# Substitutions in a minibinder against NrdR

The target is the transcriptional repressor NrdR from a Gammaproteobacteria bacterium.

Target sequence: MRCPYCGHAVTSVIDSRLSQESNTIRRRRECESCKRRFTTLESADLSFPRVIKSDKSTESFSKDKIKNGVELSLEKRQISYDDLEETLNSIYNQCLSFSDKDIPSSEIGKIVMAELLKLDHVAYLRFASVYLNFDDMASFRNVIKVLEKDLSPEMKKKQINLLDDEDG

Starting binder sequence: GDMTDAEDEERLARALERFQRRHPRRYQRLKRAQQAFRAALTRESQRAFLRYLEAEARKAAENGPDDADALELFRTLLRLLQGQ

The two are predicted to dock like this:
Amino acid sequence: MRCPYCGHAVTSVIDSRLSQESNTIRRRRECESCKRRFTTLESADLSFPRVIKSDKSTESFSKDKIKNGVELSLEKRQISYDDLEETLNSIYNQCLSFSDKDIPSSEIGKIVMAELLKLDHVAYLRFASVYLNFDDMASFRNVIKVLEKDLSPEMKKKQINLLDDEDG
Amino acid sequence: GDMTDAEDEERLARALERFQRRHPRRYQRLKRAQQAFRAALTRESQRAFLRYLEAEARKAAENGPDDADALELFRTLLRLLQGQ
Repeated sequence: MRCPYCGHAVTSVIDSRLSQESNTIRRRRECESCKRRFTTLESADLSFPRVIKSDKSTESFSKDKIKNGVELSLEKRQISYDDLEETLNSIYNQCLSFSDKDIPSSEIGKIVMAELLKLDHVAYLRFASVYLNFDDMASFRNVIKVLEKDLSPEMKKKQINLLDDEDG
Repeated sequence: GDMTDAEDEERLARALERFQRRHPRRYQRLKRAQQAFRAALTRESQRAFLRYLEAEARKAAENGPDDADALELFRTLLRLLQGQ
């Protein structure tokens, strides 16, 4: 591996440690020329599908973009780190399992919304309000119907109370 | 009072469709603002989208009763994104 400081072609590994939490290998390297040290991280290079957007353009799959969207939707919600991590991993695995090298951005949105519905209905609504194309009102109505079917009587009462607070 | 959630949610969907028909240029600006937030999904882009929605709600309120439907739409979007 090339030195990032001086560009020398050869660097040596002087230490390696497995991080079981992130399933990565952390390596300490030293340049044979300038003797500077730096750290590298090795992880699996999973072949996520490319993302096809509604305008037919493509972009690379971004785990960070999905994570940010989920976290913004969960702002001020009391969700454990473990539940968040499990939700994100489920989303990534479903995207990896998509049978084609290309995945529509709308399919990613549906996957995220399905997982958020299981986790927190407020986050589900927040995400849907940003991710759905307003031109696709059938999808927006479907989001609403799914909420009606999954709400317990107690959760329906909470949703009603939130709406009633506006009448004040 | 005891309206179903489906009726309230269908009202929101109809409000969006009415806004699109009555205010096509304003609707296109709303779509572009939403798309910009969706493309980035950062706290900074969220703040920018919220500021846009707040500005549009203020303009609708200043325009008076003729823009009451737009005011309701933008206030509803603000409430959803802020978590109440």

Every structure and outcome here comes from comparing computed models, and none is measured.

## Helix 1 near target R141

Does the binder gain or lose affinity with E10R, in helix 1?

Result: It loses predicted affinity, so the starting design remains the current lead. Binder E10 forms a salt bridge with target R141, whereas the variant cannot be placed reliably on the target. Setting two positive charges together is a likely cause.

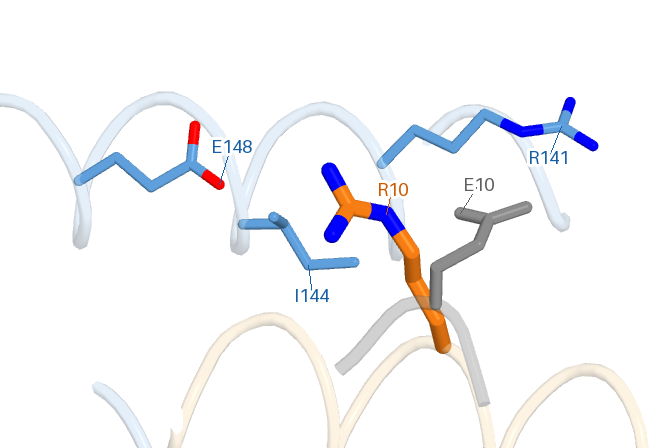
E10R with target R141, I144 and E148, showing the old side chain in gray, the new one in orange and target residues in blue. Each close-up shows one of several predicted models, with close polar atoms joined by dashes; a bond that most other predictions lack is treated as absent in the text.

E17R, further along the same helix: keep or toss?

Result: Either, as predicted binding is about the same, and the current lead stays. Binder E17 rests against target M137 and pairs with R141, while the arginine finds no lasting partner. This second salt bridge appears dispensable.

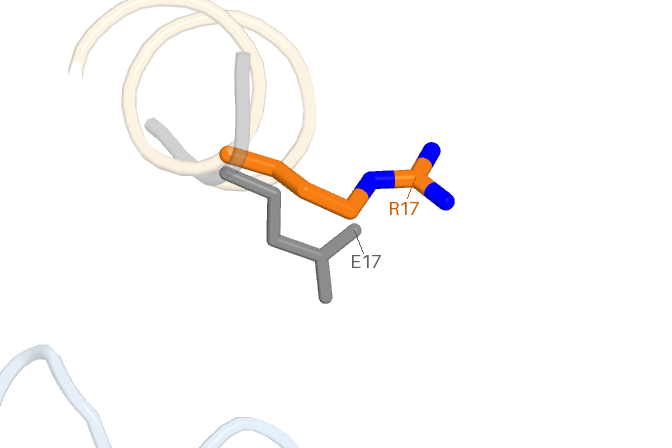
E17R, with the old binder overlaid on the new model and no target residue near enough to draw.

## Helices 2 and 4 and the loop at position 41

Compared with the current lead, does L30A+R79L improve binding?

Result: No, predicted binding declines. In the lead, L30 of helix 2 touches target F134, and R79 of helix 4 has no stable target contact. The variant's position is uncertain. Alanine may leave a gap beside the phenylalanine, but the two substitutions cannot be judged separately.

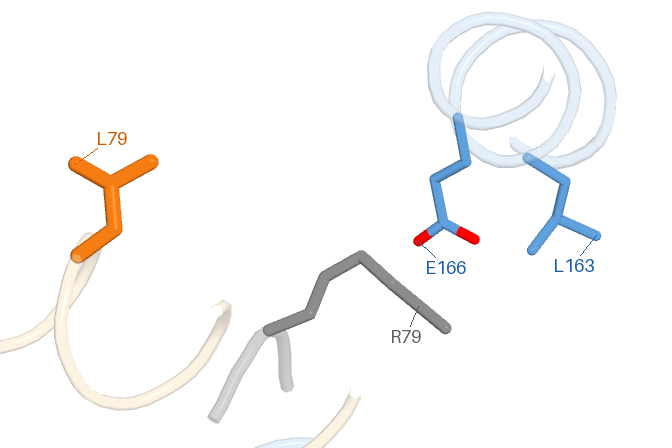
R79L with target L163 and E166, the variant overlaid on the earlier design's position.

Does Q82W, in helix 4, reduce the binder's affinity?

Result: Yes, it reduces predicted affinity. Binder Q82 only grazes target R126, and the tryptophan variant has no dependable binding arrangement. So faint an original contact does not explain the loss.

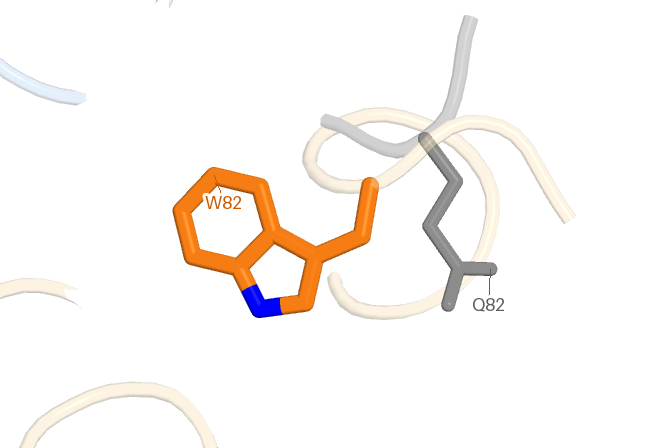
Q82W, with no target residue near enough to draw.

True or false: L41W, in the loop after helix 2, binds about as well as the current lead?

Result: False; it is predicted to bind better and becomes the current lead. Binder L41 lies against target K65 and G69. Tryptophan still meets G69 and also reaches target F127, V130 and Y131. Its broad ring probably covers a hydrophobic, partly aromatic patch that leucine leaves open.

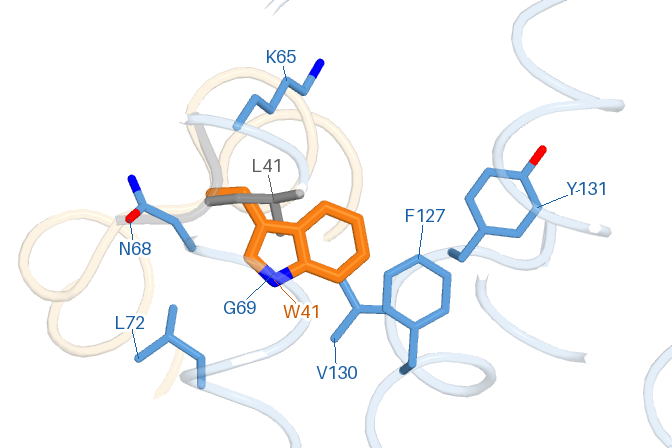
L41W with target K65, N68, G69, L72, F127, V130 and Y131.

Does Q34V, in helix 2, favour or disfavour binding?

Result: It strongly disfavours predicted binding. Binder Q34 hydrogen-bonds to the backbone of target S129, V130 and L132 while nestling against V130 and F134. With valine, no convincing complex emerges. Its short, nonpolar side chain cannot make those bonds, which probably leaves target backbone groups without partners.

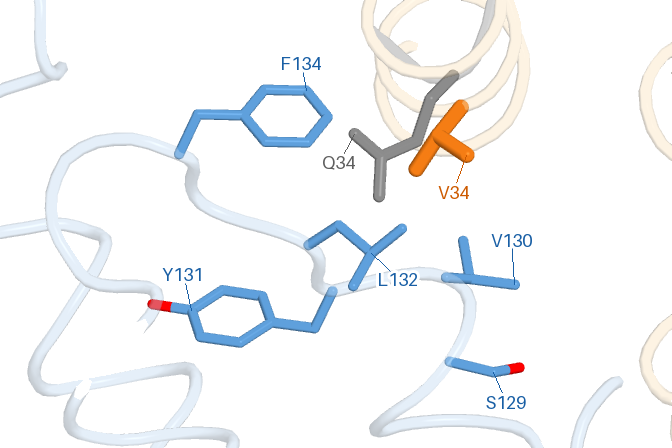
Q34V with target S129, V130, Y131, L132 and F134.

Does L30V+R38P, both in helix 2, bind better than the current lead?

Result: No, predicted binding falls steeply. In the lead, L30 meets target F134, and R38 lies along target V130 and Y131, hydrogen-bonding to their backbone. The variant cannot be positioned with confidence. Proline cannot donate those bonds and may distort the helix, though the shorter valine could also contribute.

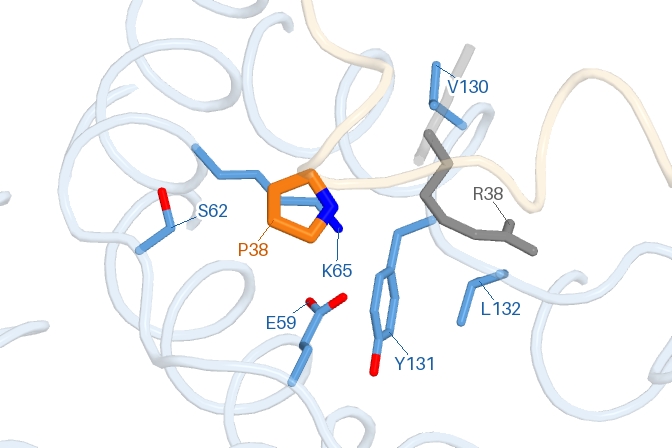
R38P with target E59, S62, K65, V130, Y131 and L132, the variant overlaid on the earlier design's position.

W41M, back in the loop: keep or toss?

Result: Toss; predicted binding worsens. Methionine touches target K65, G69, F127 and V130 but misses Y131. Elsewhere, binder L12 picks up target F140, while binder L80 loses target L125 and R126. A slim, flexible chain seems to fill this patch less well than tryptophan's ring.

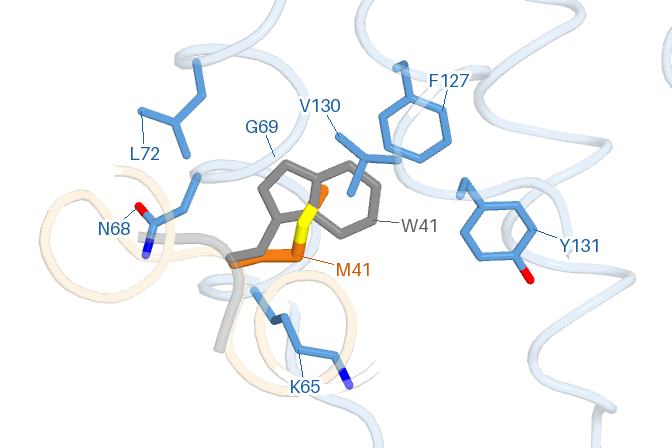
W41M with target K65, N68, G69, L72, F127, V130 and Y131.

## Around target L125 and the stretch from S129 to D135

Does D8L+E9A, in helix 1, gain or lose affinity?

Result: It gains a great deal of predicted affinity and becomes the current lead, with W41 retained. Binder D8 has no regular target partner, whereas L8 meets target L125. Binder A9 keeps E9's contact with L125 but gives up target I144. Binder A6 also gains target L147 and E148, and binder L16 loses target M137. Replacing two acids with nonpolar residues plausibly suits this leucine-bearing surface, though neither substitution is tested alone.

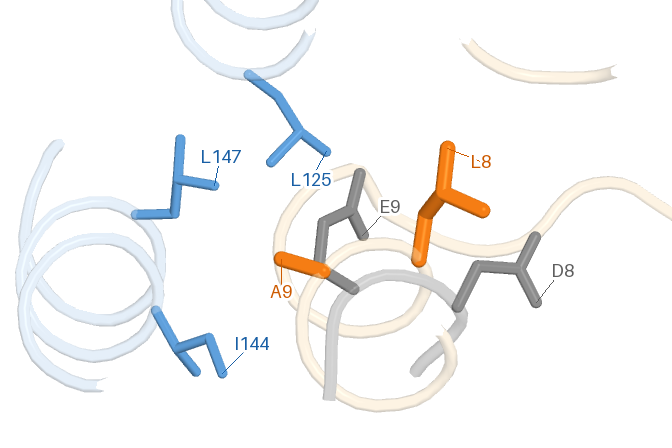
D8L+E9A with target L125, I144 and L147.

Does Y27F, in helix 2, reduce affinity?

Result: No, it raises predicted affinity and joins the current lead. Binder Y27 touches target F134 and hydrogen-bonds to its backbone. Phenylalanine gives up that bond and rests against target F134 and D135. Binder Q34 now bonds to the F134 backbone, binder F49 meets F134, and binder L16 reaches target F140. Removing the hydroxyl may let the neighbourhood settle more closely.

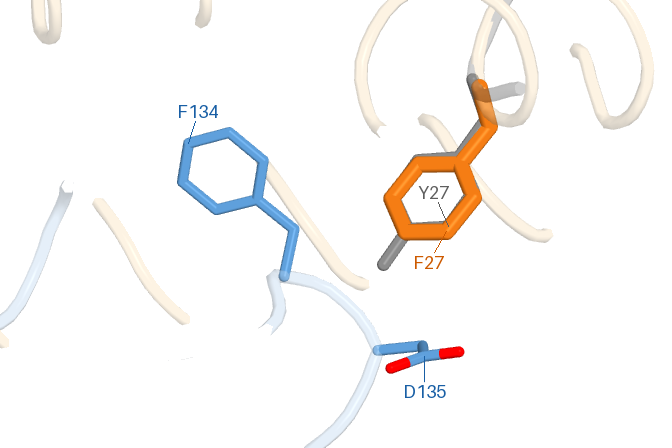
Y27F with target F134 and D135.

True or false: R38K+W41I, in helix 2 and the following loop, binds about as well as the current lead?

Result: False; it is predicted to bind worse. Lysine preserves most of arginine's contacts but loses the bond to the target V130 backbone. Isoleucine sits by target K65 and N68, making a backbone hydrogen bond to N68, and leaves G69, F127, V130 and Y131. Binder Q35 gains a bond to target N133, while binder F49 loses target F134. The uncovered aromatic patch echoes W41M, but either substitution could be responsible.

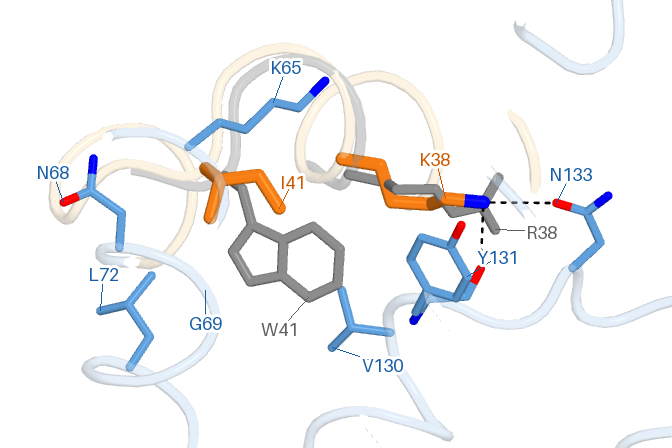
R38K+W41I with target K65, N68, G69, L72, V130, Y131 and N133.

Does A6I, early in helix 1, favour or disfavour binding?

Result: It does neither in the prediction, so A6 stays. Isoleucine keeps target L147 and E148 and adds L151, while binder D5 slips off target H121 and binder Q34 stops packing against target V130. Extra bulk here brings no evident net benefit.

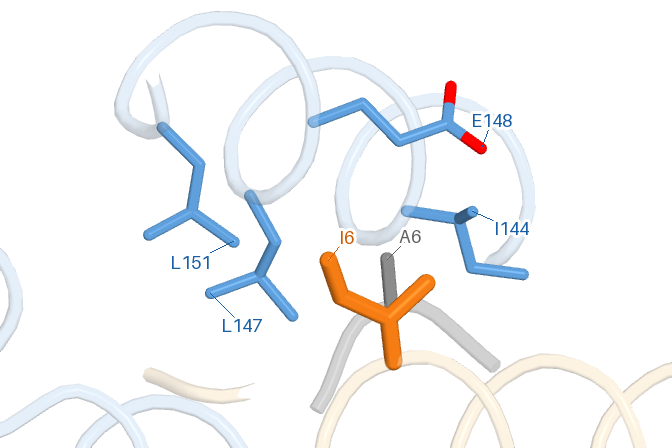
A6I with target I144, L147, E148 and L151.

Does Q34K+L80I, in helices 2 and 4, gain or lose affinity?

Result: Neither; predicted affinity is about the same, and the pair is not adopted. Lysine retains the bonds to the backbone of target S129, V130 and L132, though not F134. Isoleucine preserves leucine's contacts with target L125 and R126. Binder R38, F49 and Q82 shed some contact at no clear cost. Unlike valine, lysine is long and donates hydrogen bonds, which may explain why it is tolerated.

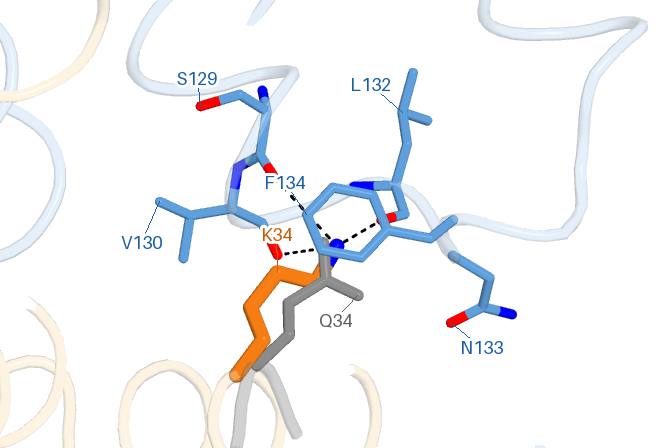
Q34K with target S129, V130, L132, N133 and F134.

D5V, near the start of helix 1: keep or toss?

Result: Either; predicted binding is essentially unaffected, and D5 stays. Aspartate touches target H121 and L147, and valine adds V122 and L125, while binder Q34 packs less against target V130. More hydrophobic contact does not automatically make a better design.

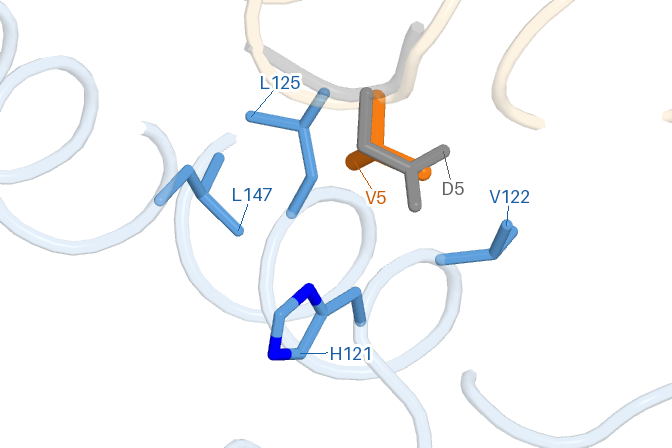
D5V with target H121, V122, L125 and L147.

## The binder's face toward target R126 and F134

Compared with the current lead, does F49Y+L81D, in helices 3 and 4, improve binding?

Result: No, predicted binding declines sharply. Binder position 49 shifts from target F134 to V130, and D81, like leucine, only brushes target R126, S129 and V130. Binder L12 and A13 gain target F140, but in helix 2, F27 loses target D135, L30 loses target F134, and Q34 loses its bond to target V130. Adding a hydroxyl and a charge may disturb the packing that positions this helix, although their separate effects are unknown.

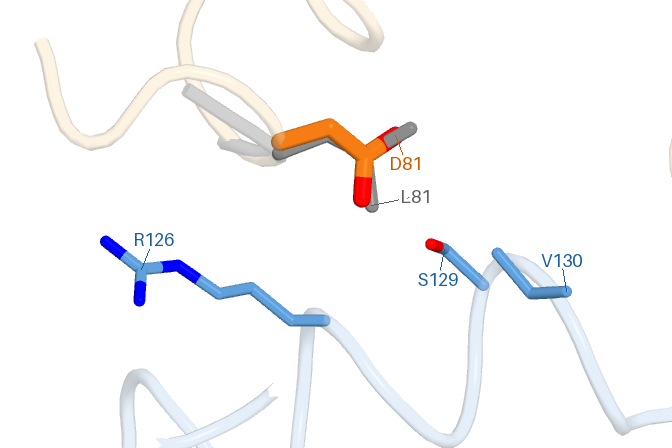
L81D with target R126, S129 and V130.

Does L30R+L81F, in helices 2 and 4, reduce affinity?

Result: Yes, it greatly reduces predicted affinity. Binder R30 still touches target F134, binder F81 presses against target R126 and V130, and binder L12 and A13 gain target F140. However, binder Q34 loses its bond to target F134, and binder R38 loses those to target V130 and N133. A charge beside the aromatic ring, added bulk at position 81, or both may strain the hydrogen-bond network.

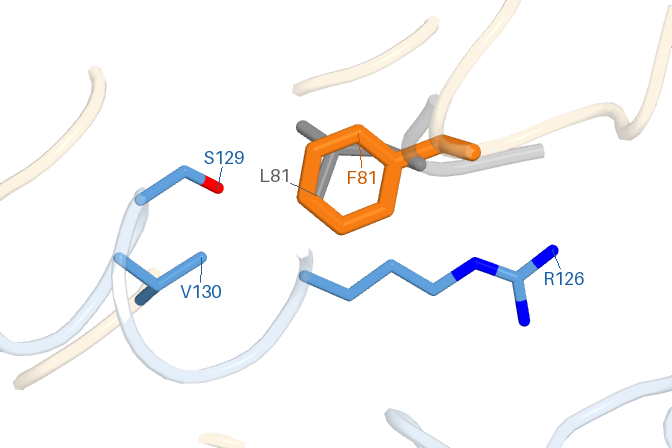
L81F with target R126, S129 and V130.

## Near target D135 and K76

True or false: Q20R, late in helix 1, binds about as well as the current lead?

Result: True, predicted binding is about equal, and Q20 stays. Glutamine only skims target D135. Arginine forms no persistent contact, so an opposite charge nearby does not guarantee a salt bridge.

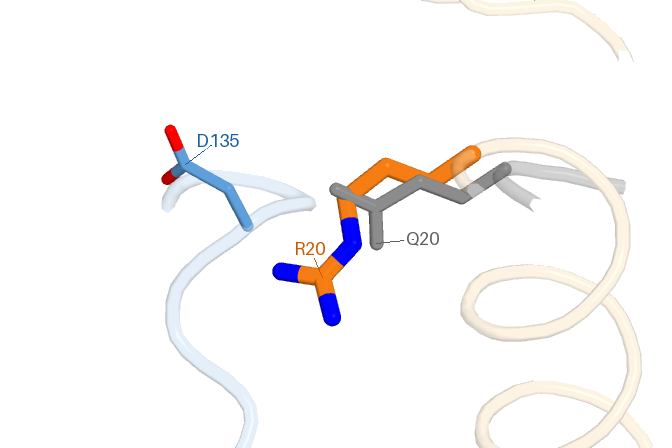
Q20R with target D135.

Does Q84E, at the binder's C-terminus, favour or disfavour binding?

Result: It does neither in the model, and Q84 stays. Neither side chain holds on to the target, so the added charge probably has little to act on.

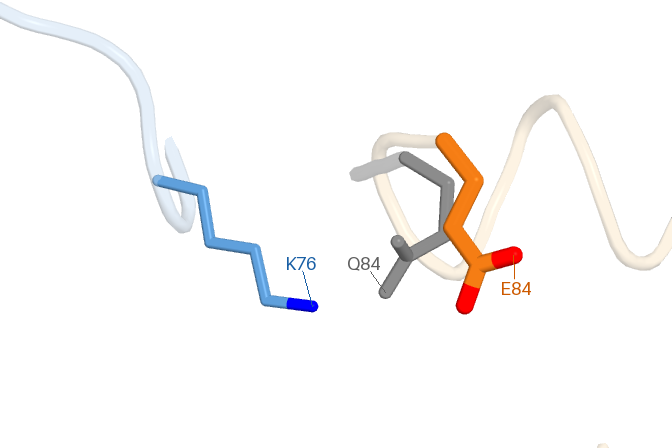
Q84E with target K76.

## The whole interface

The best design overall carries D8L+E9A+Y27F+L41W. It is predicted to bind far better than the starting design, with a confidently modelled interface.

Final sequence: GDMTDAELAERLARALERFQRRHPRRFQRLKRAQQAFRAAWTRESQRAFLRYLEAEARKAAENGPDDADALELFRTLLRLLQGQ

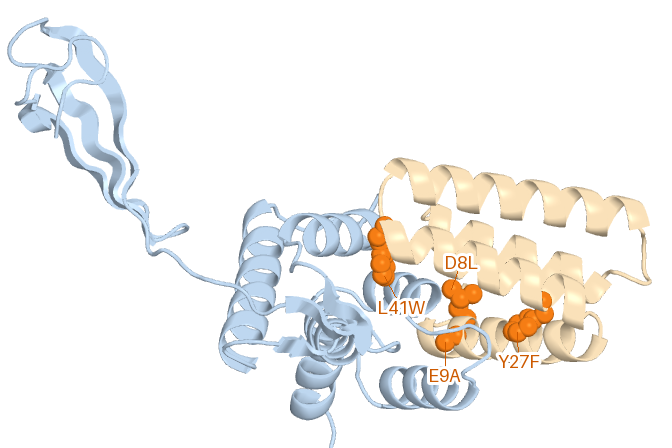
The final complex, with the target in pale blue, the binder in pale orange and side chains that differ from the start as orange spheres.

The predictions favour a binder whose helix 2 offers long hydrogen-bond donors to the target backbone between S129 and F134. Binder Q34 and R38 fill that role, and lysine at 34 is tolerated alongside L80I.

Around that polar centre they favour hydrophobic side chains: tryptophan at 41 for target F127, V130 and Y131, phenylalanine at 27 for target F134, and the L8 and A9 pair for target L125. The best design also surrounds target F134 with binder L16, L30, F49 and L77, and pairs binder K31 and R43 with target D135 and E75, respectively. Binder positions 5, 6, 17, 20 and 84 accept the substitutions tried with little predicted effect.

The predictions argue against arginine at 10, valine at 34, smaller residues at 41 and tryptophan at 82. On the evidence of paired substitutions only, they also discourage proline at 38 and replacing the binder's hydrophobic L30, F49 and L81, especially with charged or polar residues.